Redesigning an antibody against a HAD hydrolase

The target is a HAD hydrolase family protein from Chloroflexota.

Target sequence: MRKLNIFFDVDNTLLMWDGSLRNHTRDVFQRILDQGHLIYIWSGVGIRRWEMEVNKLDHYVTDYFIKPLYDHRARLPKLGVTVEPDFVIDDHRSVVEVFGGYHIPDIATPDDEELLRVAEAIEARARGEPDGESPRLIPSDGQPPTVQG

Starting antibody Fv, with heavy chain (HC) and light chain (LC) each numbered sequentially: VH: DVQLQESGPSLVKPSQTLSLTCSVTGDFRLVYRLSWIRKFPGNRLEYMGYVLSKDGALYNPSLKSRISITRDTSKNQYYLDLNSVTTEDTATYYCANLQKDYWGQGTLVTVSA VL: DIVLTQSPATLSVTPGNSVSLSCRASQSVLELLHWYQQKSHESPRLLIKAADFRMSGIPSRFSGSGSGTDFTLSINSVETEDFGMYFCQQSYDSPVTFGGGTKLEIK

Predicted structure:
């Protein structure tokens, strides 16, 4: 099973429009770490450490970055992103199409279970399984990694 | 399609609590990360904090022991409470969403005996 | 806290001339530096987002540049409506901070 760098957006991904935490966030973060993956938080808004601390999620997070809003791969070095994203969860499709991952809905119902599907998708990707047919599960653009160690 | 309006007293005595309301008209979801900012005499701006959710708010460390920012989504209102004020808290107070560039008109609060 | 230092504090200019306003950050804020204009008796207005992105409705004579610690707001051919206060603001890390401002006034 391959160790993955998992990148979560914040607004409308983990924190909904009313500031509430999307269902299953804590359990899914724990599940991701139990599988040996690393969790990174990024946002175009700024470093979101405070929001993770208030929600008691900071202990799961390896590092925080500024998310590129355009020229996604080319801008990683300029934004200080020192780790290549292996799987991106975001309500904005464009960044997911570049790096691969899960295009999560920007609205959550009270019984939302999207993050459970994200966890399943990460596990399958780590095993090297082909992606399912979900329109939300998106392969990477196939370009070489930008970040060089 | 969003308007912000600060309201509250224009004069507060030292040691009292300064309490302000920001009323939102239009789509409340456009301003869910509503912040309070104040401008002192001499044009210095200070970010005070914002409410994150019912589970907490984020405050400027310089104010952390004295400040409370809350909201009531049923009334489309945000609240600022600043305890134990001094004359140094005299400022124009704004509610704003910095990402969307929505600002109230500001309300001057004078702290004086 | 990230300190933003603006210079000059006051800039006197004849309309039609061009000016540059400086903002220096105490540590890198990458490109997360924003520029506001505030005229007398008005609320601040965002001119430039993320160092160089001009907001909708802002005249093309305004432009921003820089990254890391050094940022510039340029106004080509200043008009009389441009006089007022200009503030930089960083959103890279908490707390959000503002610069001390530059007053742009008629020479």

Every structure and binding outcome here comes from computational prediction rather than measurement.

Step 1 pairs HC Y32W in CDR-H1 with HC L52S in CDR-H2, and the result is a far poorer predicted binder. In the starting design, HC Y32 hydrogen bonds to target D11 and rests on the loop from W17 to G19, while HC L52 lies against target E51 and V54. The variant cannot be placed reliably. Either the bulkier ring or the loss of leucine's hydrophobic surface could be responsible.

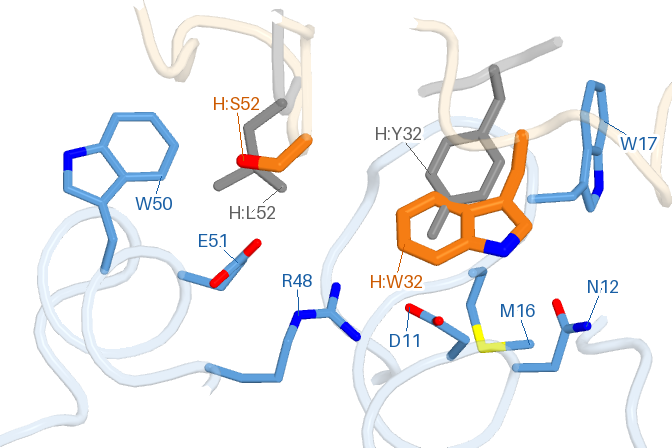
HC Y32W and HC L52S near target D11, W17, W50 and E51, with old side chains gray, new ones orange and target residues blue. These views use one predicted model apiece and draw its polar contacts as dashes; the discussion ignores those that don't recur across predictions.

Step 2 makes two CDR-H1 substitutions, HC F28S and HC Y32N, giving a better predicted binder that becomes the incumbent, the design to beat. HC position 28 only grazes target W17 with either side chain. The asparagine keeps just the W17 contact, but framework residues HC R71 and HC T73 now settle against target D18 and W17, respectively. Smaller side chains may let this target loop approach the framework, though neither substitution can claim the gain alone.

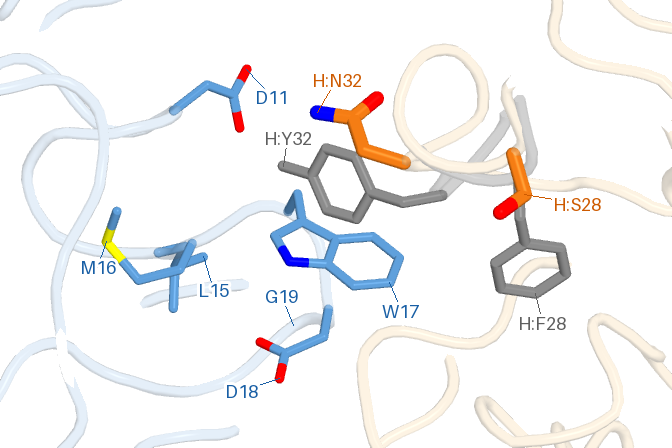
HC Y32N and HC F28S beside target D11, W17, D18 and G19.

Step 3 combines HC L52I and HC L58V in CDR-H2 with LC S94H in CDR-L3. This is a much poorer predicted binder. The isoleucine keeps target V54 but trades L15 and W50 for E51, and HC Y50 also loses its packing against target W50. The valine still reaches that tryptophan and the histidine now leans on it, but they apparently cannot replace the original arrangement.

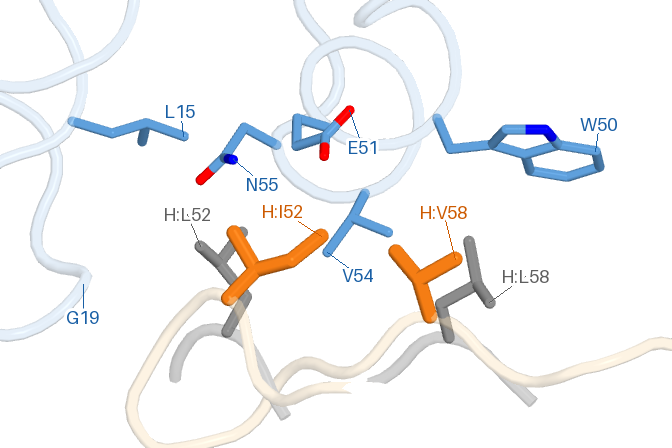
HC L52I and HC L58V with target L15, W50, E51 and V54.

Step 4, HC Y50W with LC Y92R, also yields a far poorer predicted binder. HC Y50 in CDR-H2 lies against target W50 and hydrogen bonds to E51. LC Y92 in CDR-L3 covers target I47 and I66 and forms a backbone hydrogen bond with I47. There is no trustworthy structure of the variant complex, but tryptophan lacks tyrosine's hydroxyl, and arginine would bring a charge to a greasy patch.

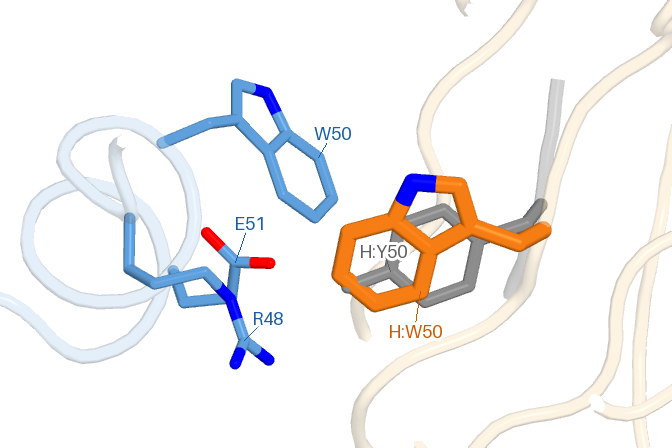
HC Y50W alongside target R48, W50 and E51.

In step 5, LC L32F in CDR-L1 is enough by itself to make a far poorer predicted binder. The leucine sits against target I66, on a strand, and with phenylalanine no dependable binding arrangement emerges. A rigid ring may simply be too big for this spot.

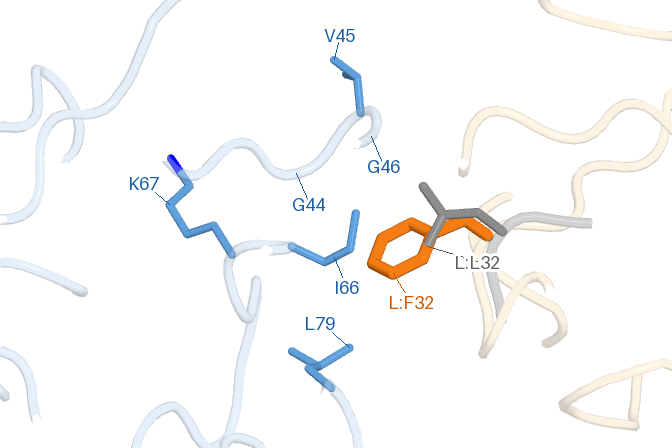
LC L32F near target G44, V45, G46 and I66.

Step 6 introduces HC G56H in CDR-H2, and this better predicted binder takes over as the incumbent. Glycine hardly reaches target W50 and V54, whereas histidine lies against both and hydrogen bonds to the V54 backbone. The likely benefit is that a ring with polar nitrogens covers helix surface that was left open.

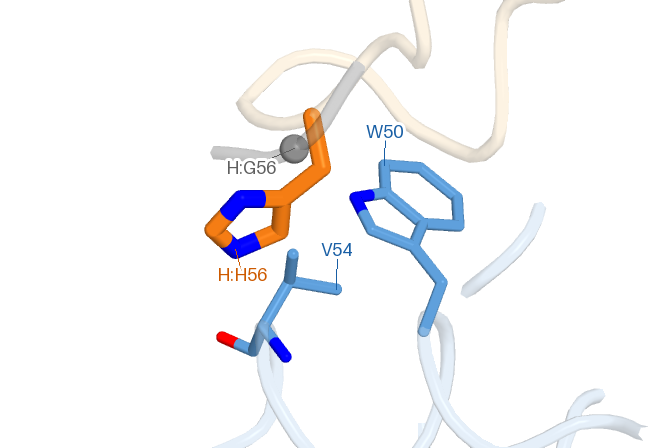
HC G56H with target W50 and V54.

Step 7 tries HC L52N with LC Y92K and produces a much poorer predicted binder. In the incumbent, the leucine contacts target W50 and E51, and the tyrosine contacts target I47 and I66. The new contacts are too uncertain to read. Both substitutions put polar groups where packing seems to matter, so either could do the damage.

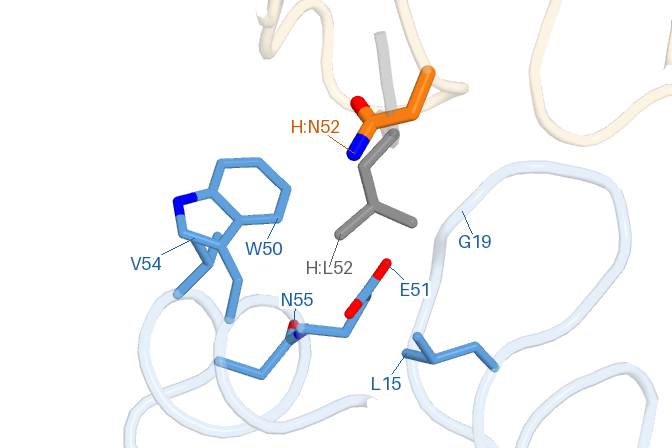
HC L52N among target G19, W50, E51 and V54.

Step 8 tests LC L32Q, which proves about as good a predicted binder as the incumbent and is not kept. Glutamine preserves the contact with target I66 and adds a hydrogen bond to the G44 backbone, while LC D52 gains one to target Y70. Its flexible chain seems to fit where phenylalanine does not, although the new bonds may only repay the cost of taking polar groups out of water.

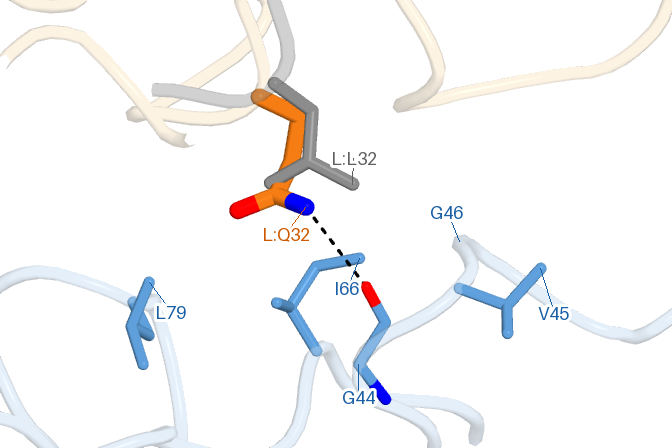
LC L32Q next to target G44, V45 and I66.

Step 9 joins LC L32Q to its neighbor LC E31L and to HC S53N in CDR-H2. The trio makes a better predicted binder, and all three carry forward. LC L31 gives up the glutamate's salt bridge to target R75 and lies against K78 and L79 on a helix. In CDR-L2, LC D52 takes over the R75 bridge and bonds to target Y70, and LC F53 meets target L69. HC N53 adds a hydrogen bond to the target G19 backbone and LC Q32 again bonds to target G44, though HC L52 loses target E51. Since the glutamine is neutral alone, the gain presumably needs at least one of its partners.

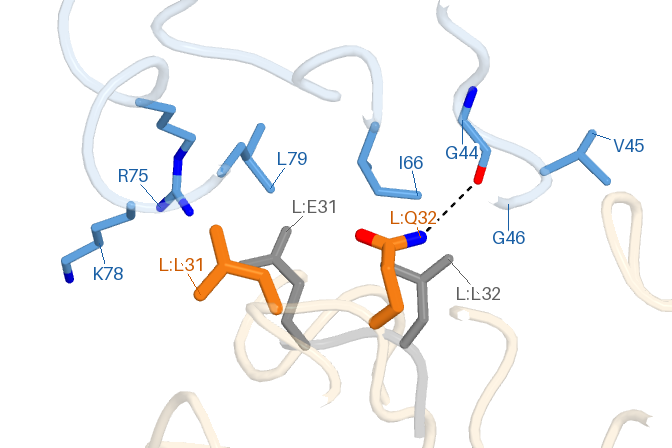
LC E31L and LC L32Q with target G44, I66, R75, K78 and L79.

Step 10 brings HC Q99D in CDR-H3, LC F53I in CDR-L2 and LC D93N in CDR-L3. The variant is a comparable predicted binder, so the incumbent stays. Aspartate keeps the contact with target V45, isoleucine keeps target L69 and Y70, and asparagine only brushes target I47. LC S91 gains a hydrogen bond to the V45 backbone, without evident benefit.

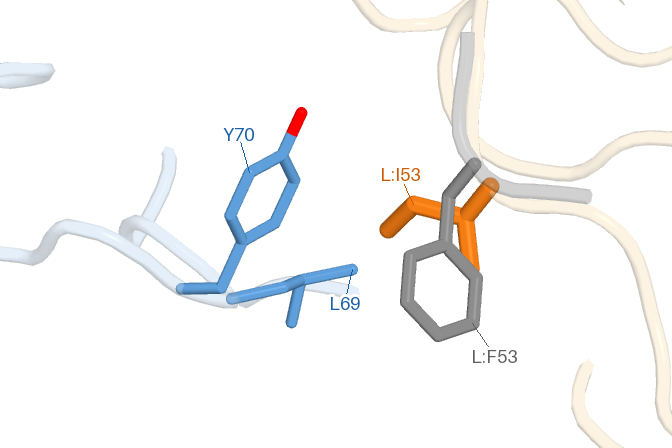
LC F53I beside target L69 and Y70.

With HC V31F, HC Q99D and LC L30V, step 11 is neither a better nor a poorer predicted binder, and nothing is adopted. In CDR-H1, the phenylalanine skims target W17 where valine had no steady contact, while HC R29 loses its hold on W17. The aspartate again meets target V45. In CDR-L1, LC V30 retains target L79 and adds I66. These shifts may cancel or may each be too small to matter.

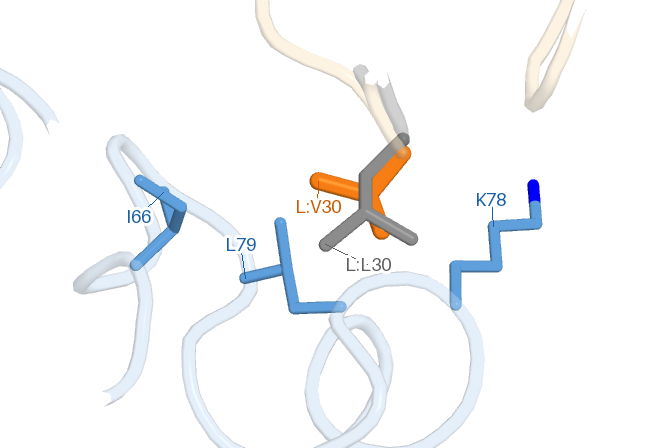
LC L30V near target I66, K78 and L79.

Step 12 couples HC L52S with LC L31N, and a far poorer predicted binder results. HC L52 had rested on target G19 and W50, and LC L31 on target K78 and L79. The variant finds no convincing placement, plausibly because small polar residues cannot supply the leucines' hydrophobic contact.

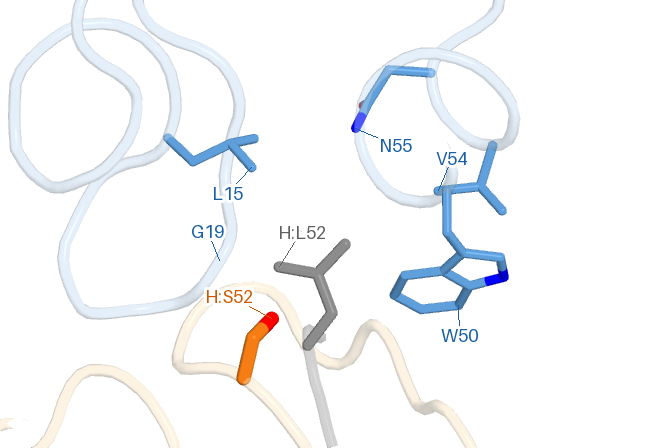
HC L52S, laid onto the earlier design's pose, with target L15, G19, W50 and V54.

Step 13 applies HC N32P, HC L58V and LC Y92D, making a much poorer predicted binder. Proline only brushes target N12 and W17, while valine maintains contact with target W50. Aspartate loses the tyrosine's packing and backbone bond at target I47 and scarcely reaches I66. Elsewhere, HC Y50 comes off target W50 and CDR-H2 loosens around target G19. New contacts with target D11, V54 and I107 apparently cannot offset losses spread over both chains.

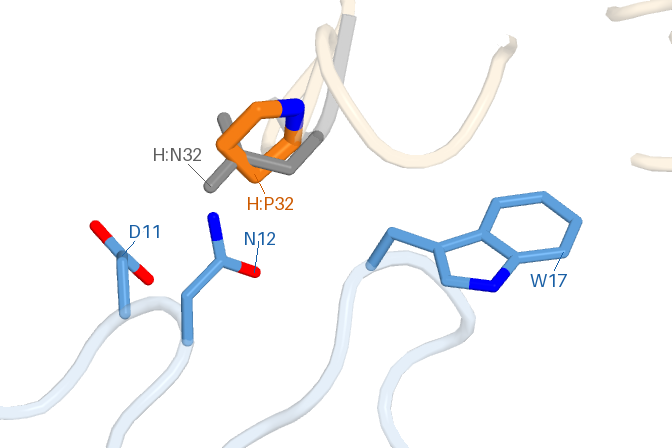
HC N32P with target D11, N12 and W17.

Step 14, HC L58Y plus LC L30V, gives a roughly equal predicted binder and leaves the incumbent in place. Tyrosine lies against target W50 as leucine does, and valine again spans target I66 and L79. The larger side chain at HC position 58 finds no new partner, which may be why it seems merely tolerated.

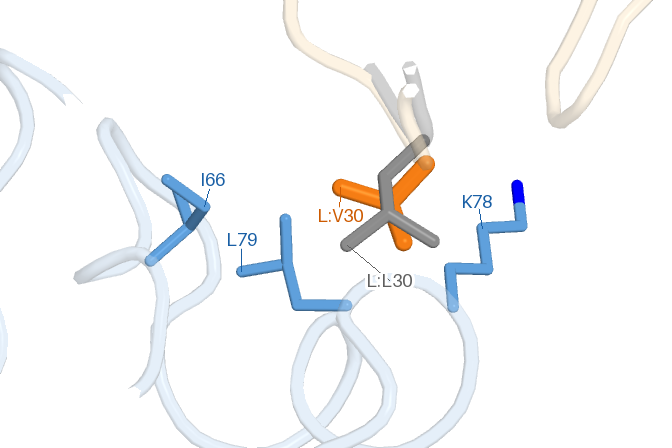
LC L30V alongside target I66, K78 and L79.

Step 15 makes the single substitution HC Y50I, which is a poorer predicted binder. Tyrosine both packs against target W50 and hydrogen bonds to E51, whereas the shorter isoleucine makes no consistent contact. LC S91 picks up a bond to the target V45 backbone, but that seems too little to cover the loss.

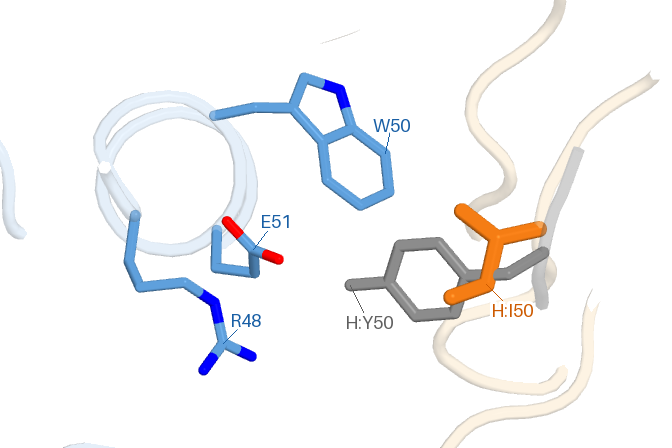
HC Y50I near target R48, W50 and E51.

Step 16 alters CDR-L3 with LC D93N and LC S94P, for a predicted binder on a par with the incumbent, which stays. Neither original residue has a steady target contact, and both replacements just graze target I47, as might be expected at the edge of an interface.

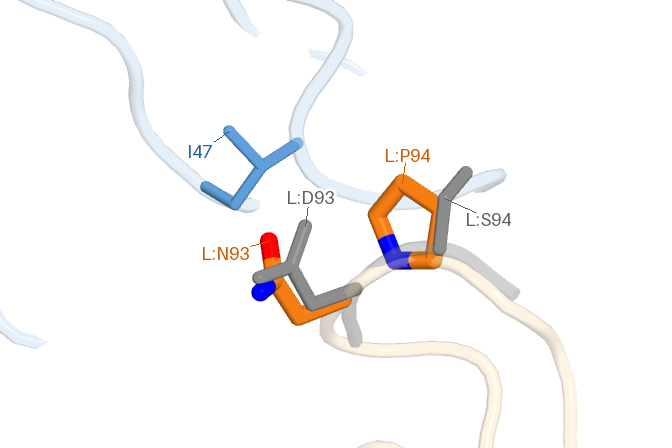
LC D93N and LC S94P beside target I47.

The best design overall is the one from step 9, carrying HC F28S, Y32N, S53N and G56H together with LC E31L and L32Q. It is a far better predicted binder than the start, and its interface is modelled with confidence.

Final sequences: VH: DVQLQESGPSLVKPSQTLSLTCSVTGDSRLVNRLSWIRKFPGNRLEYMGYVLNKDHALYNPSLKSRISITRDTSKNQYYLDLNSVTTEDTATYYCANLQKDYWGQGTLVTVSA VL: DIVLTQSPATLSVTPGNSVSLSCRASQSVLLQLHWYQQKSHESPRLLIKAADFRMSGIPSRFSGSGSGTDFTLSINSVETEDFGMYFCQQSYDSPVTFGGGTKLEIK

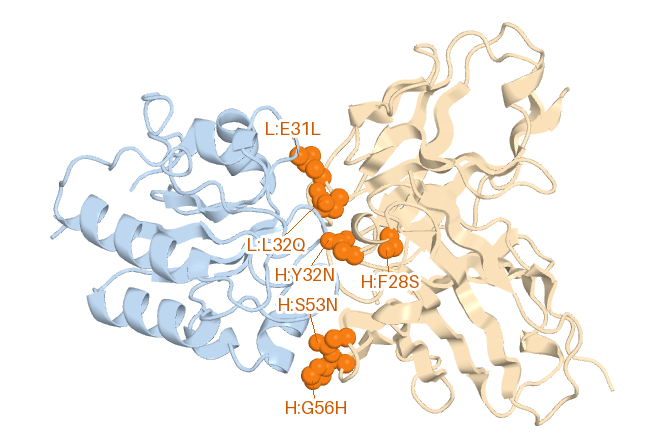
The whole final complex, with the target pale blue, the binder pale orange and side chains that differ from the start as orange spheres.

The predictions favor a binder that surrounds target W50, E51 and V54 with CDR-H2. That means tyrosine at HC position 50 for both packing and a hydrogen bond, histidine rather than glycine at HC 56, and leucine or tyrosine at HC 58. Leucine at HC 52 and, over target I47 and I66, tyrosine at LC 92 also look worth keeping. Every variant that replaces either is a far poorer predicted binder, although neither is ever changed alone.

Around this core, the favored design has smaller polar residues at HC 28 and 32 near target W17, asparagine at HC 53 for the G19 backbone, and leucine at LC 31 against target K78 and L79, all supported only in combination. Its salt bridges run from HC R33 to target E51 and from LC D52 to target R75. LC 32 accepts leucine or glutamine, and there appears to be latitude at HC 99 and at LC 30, 53 and 93. The predictions argue against phenylalanine at LC 32, against isoleucine at HC 50, and against combinations that put polar or charged side chains at HC 52 or LC 92.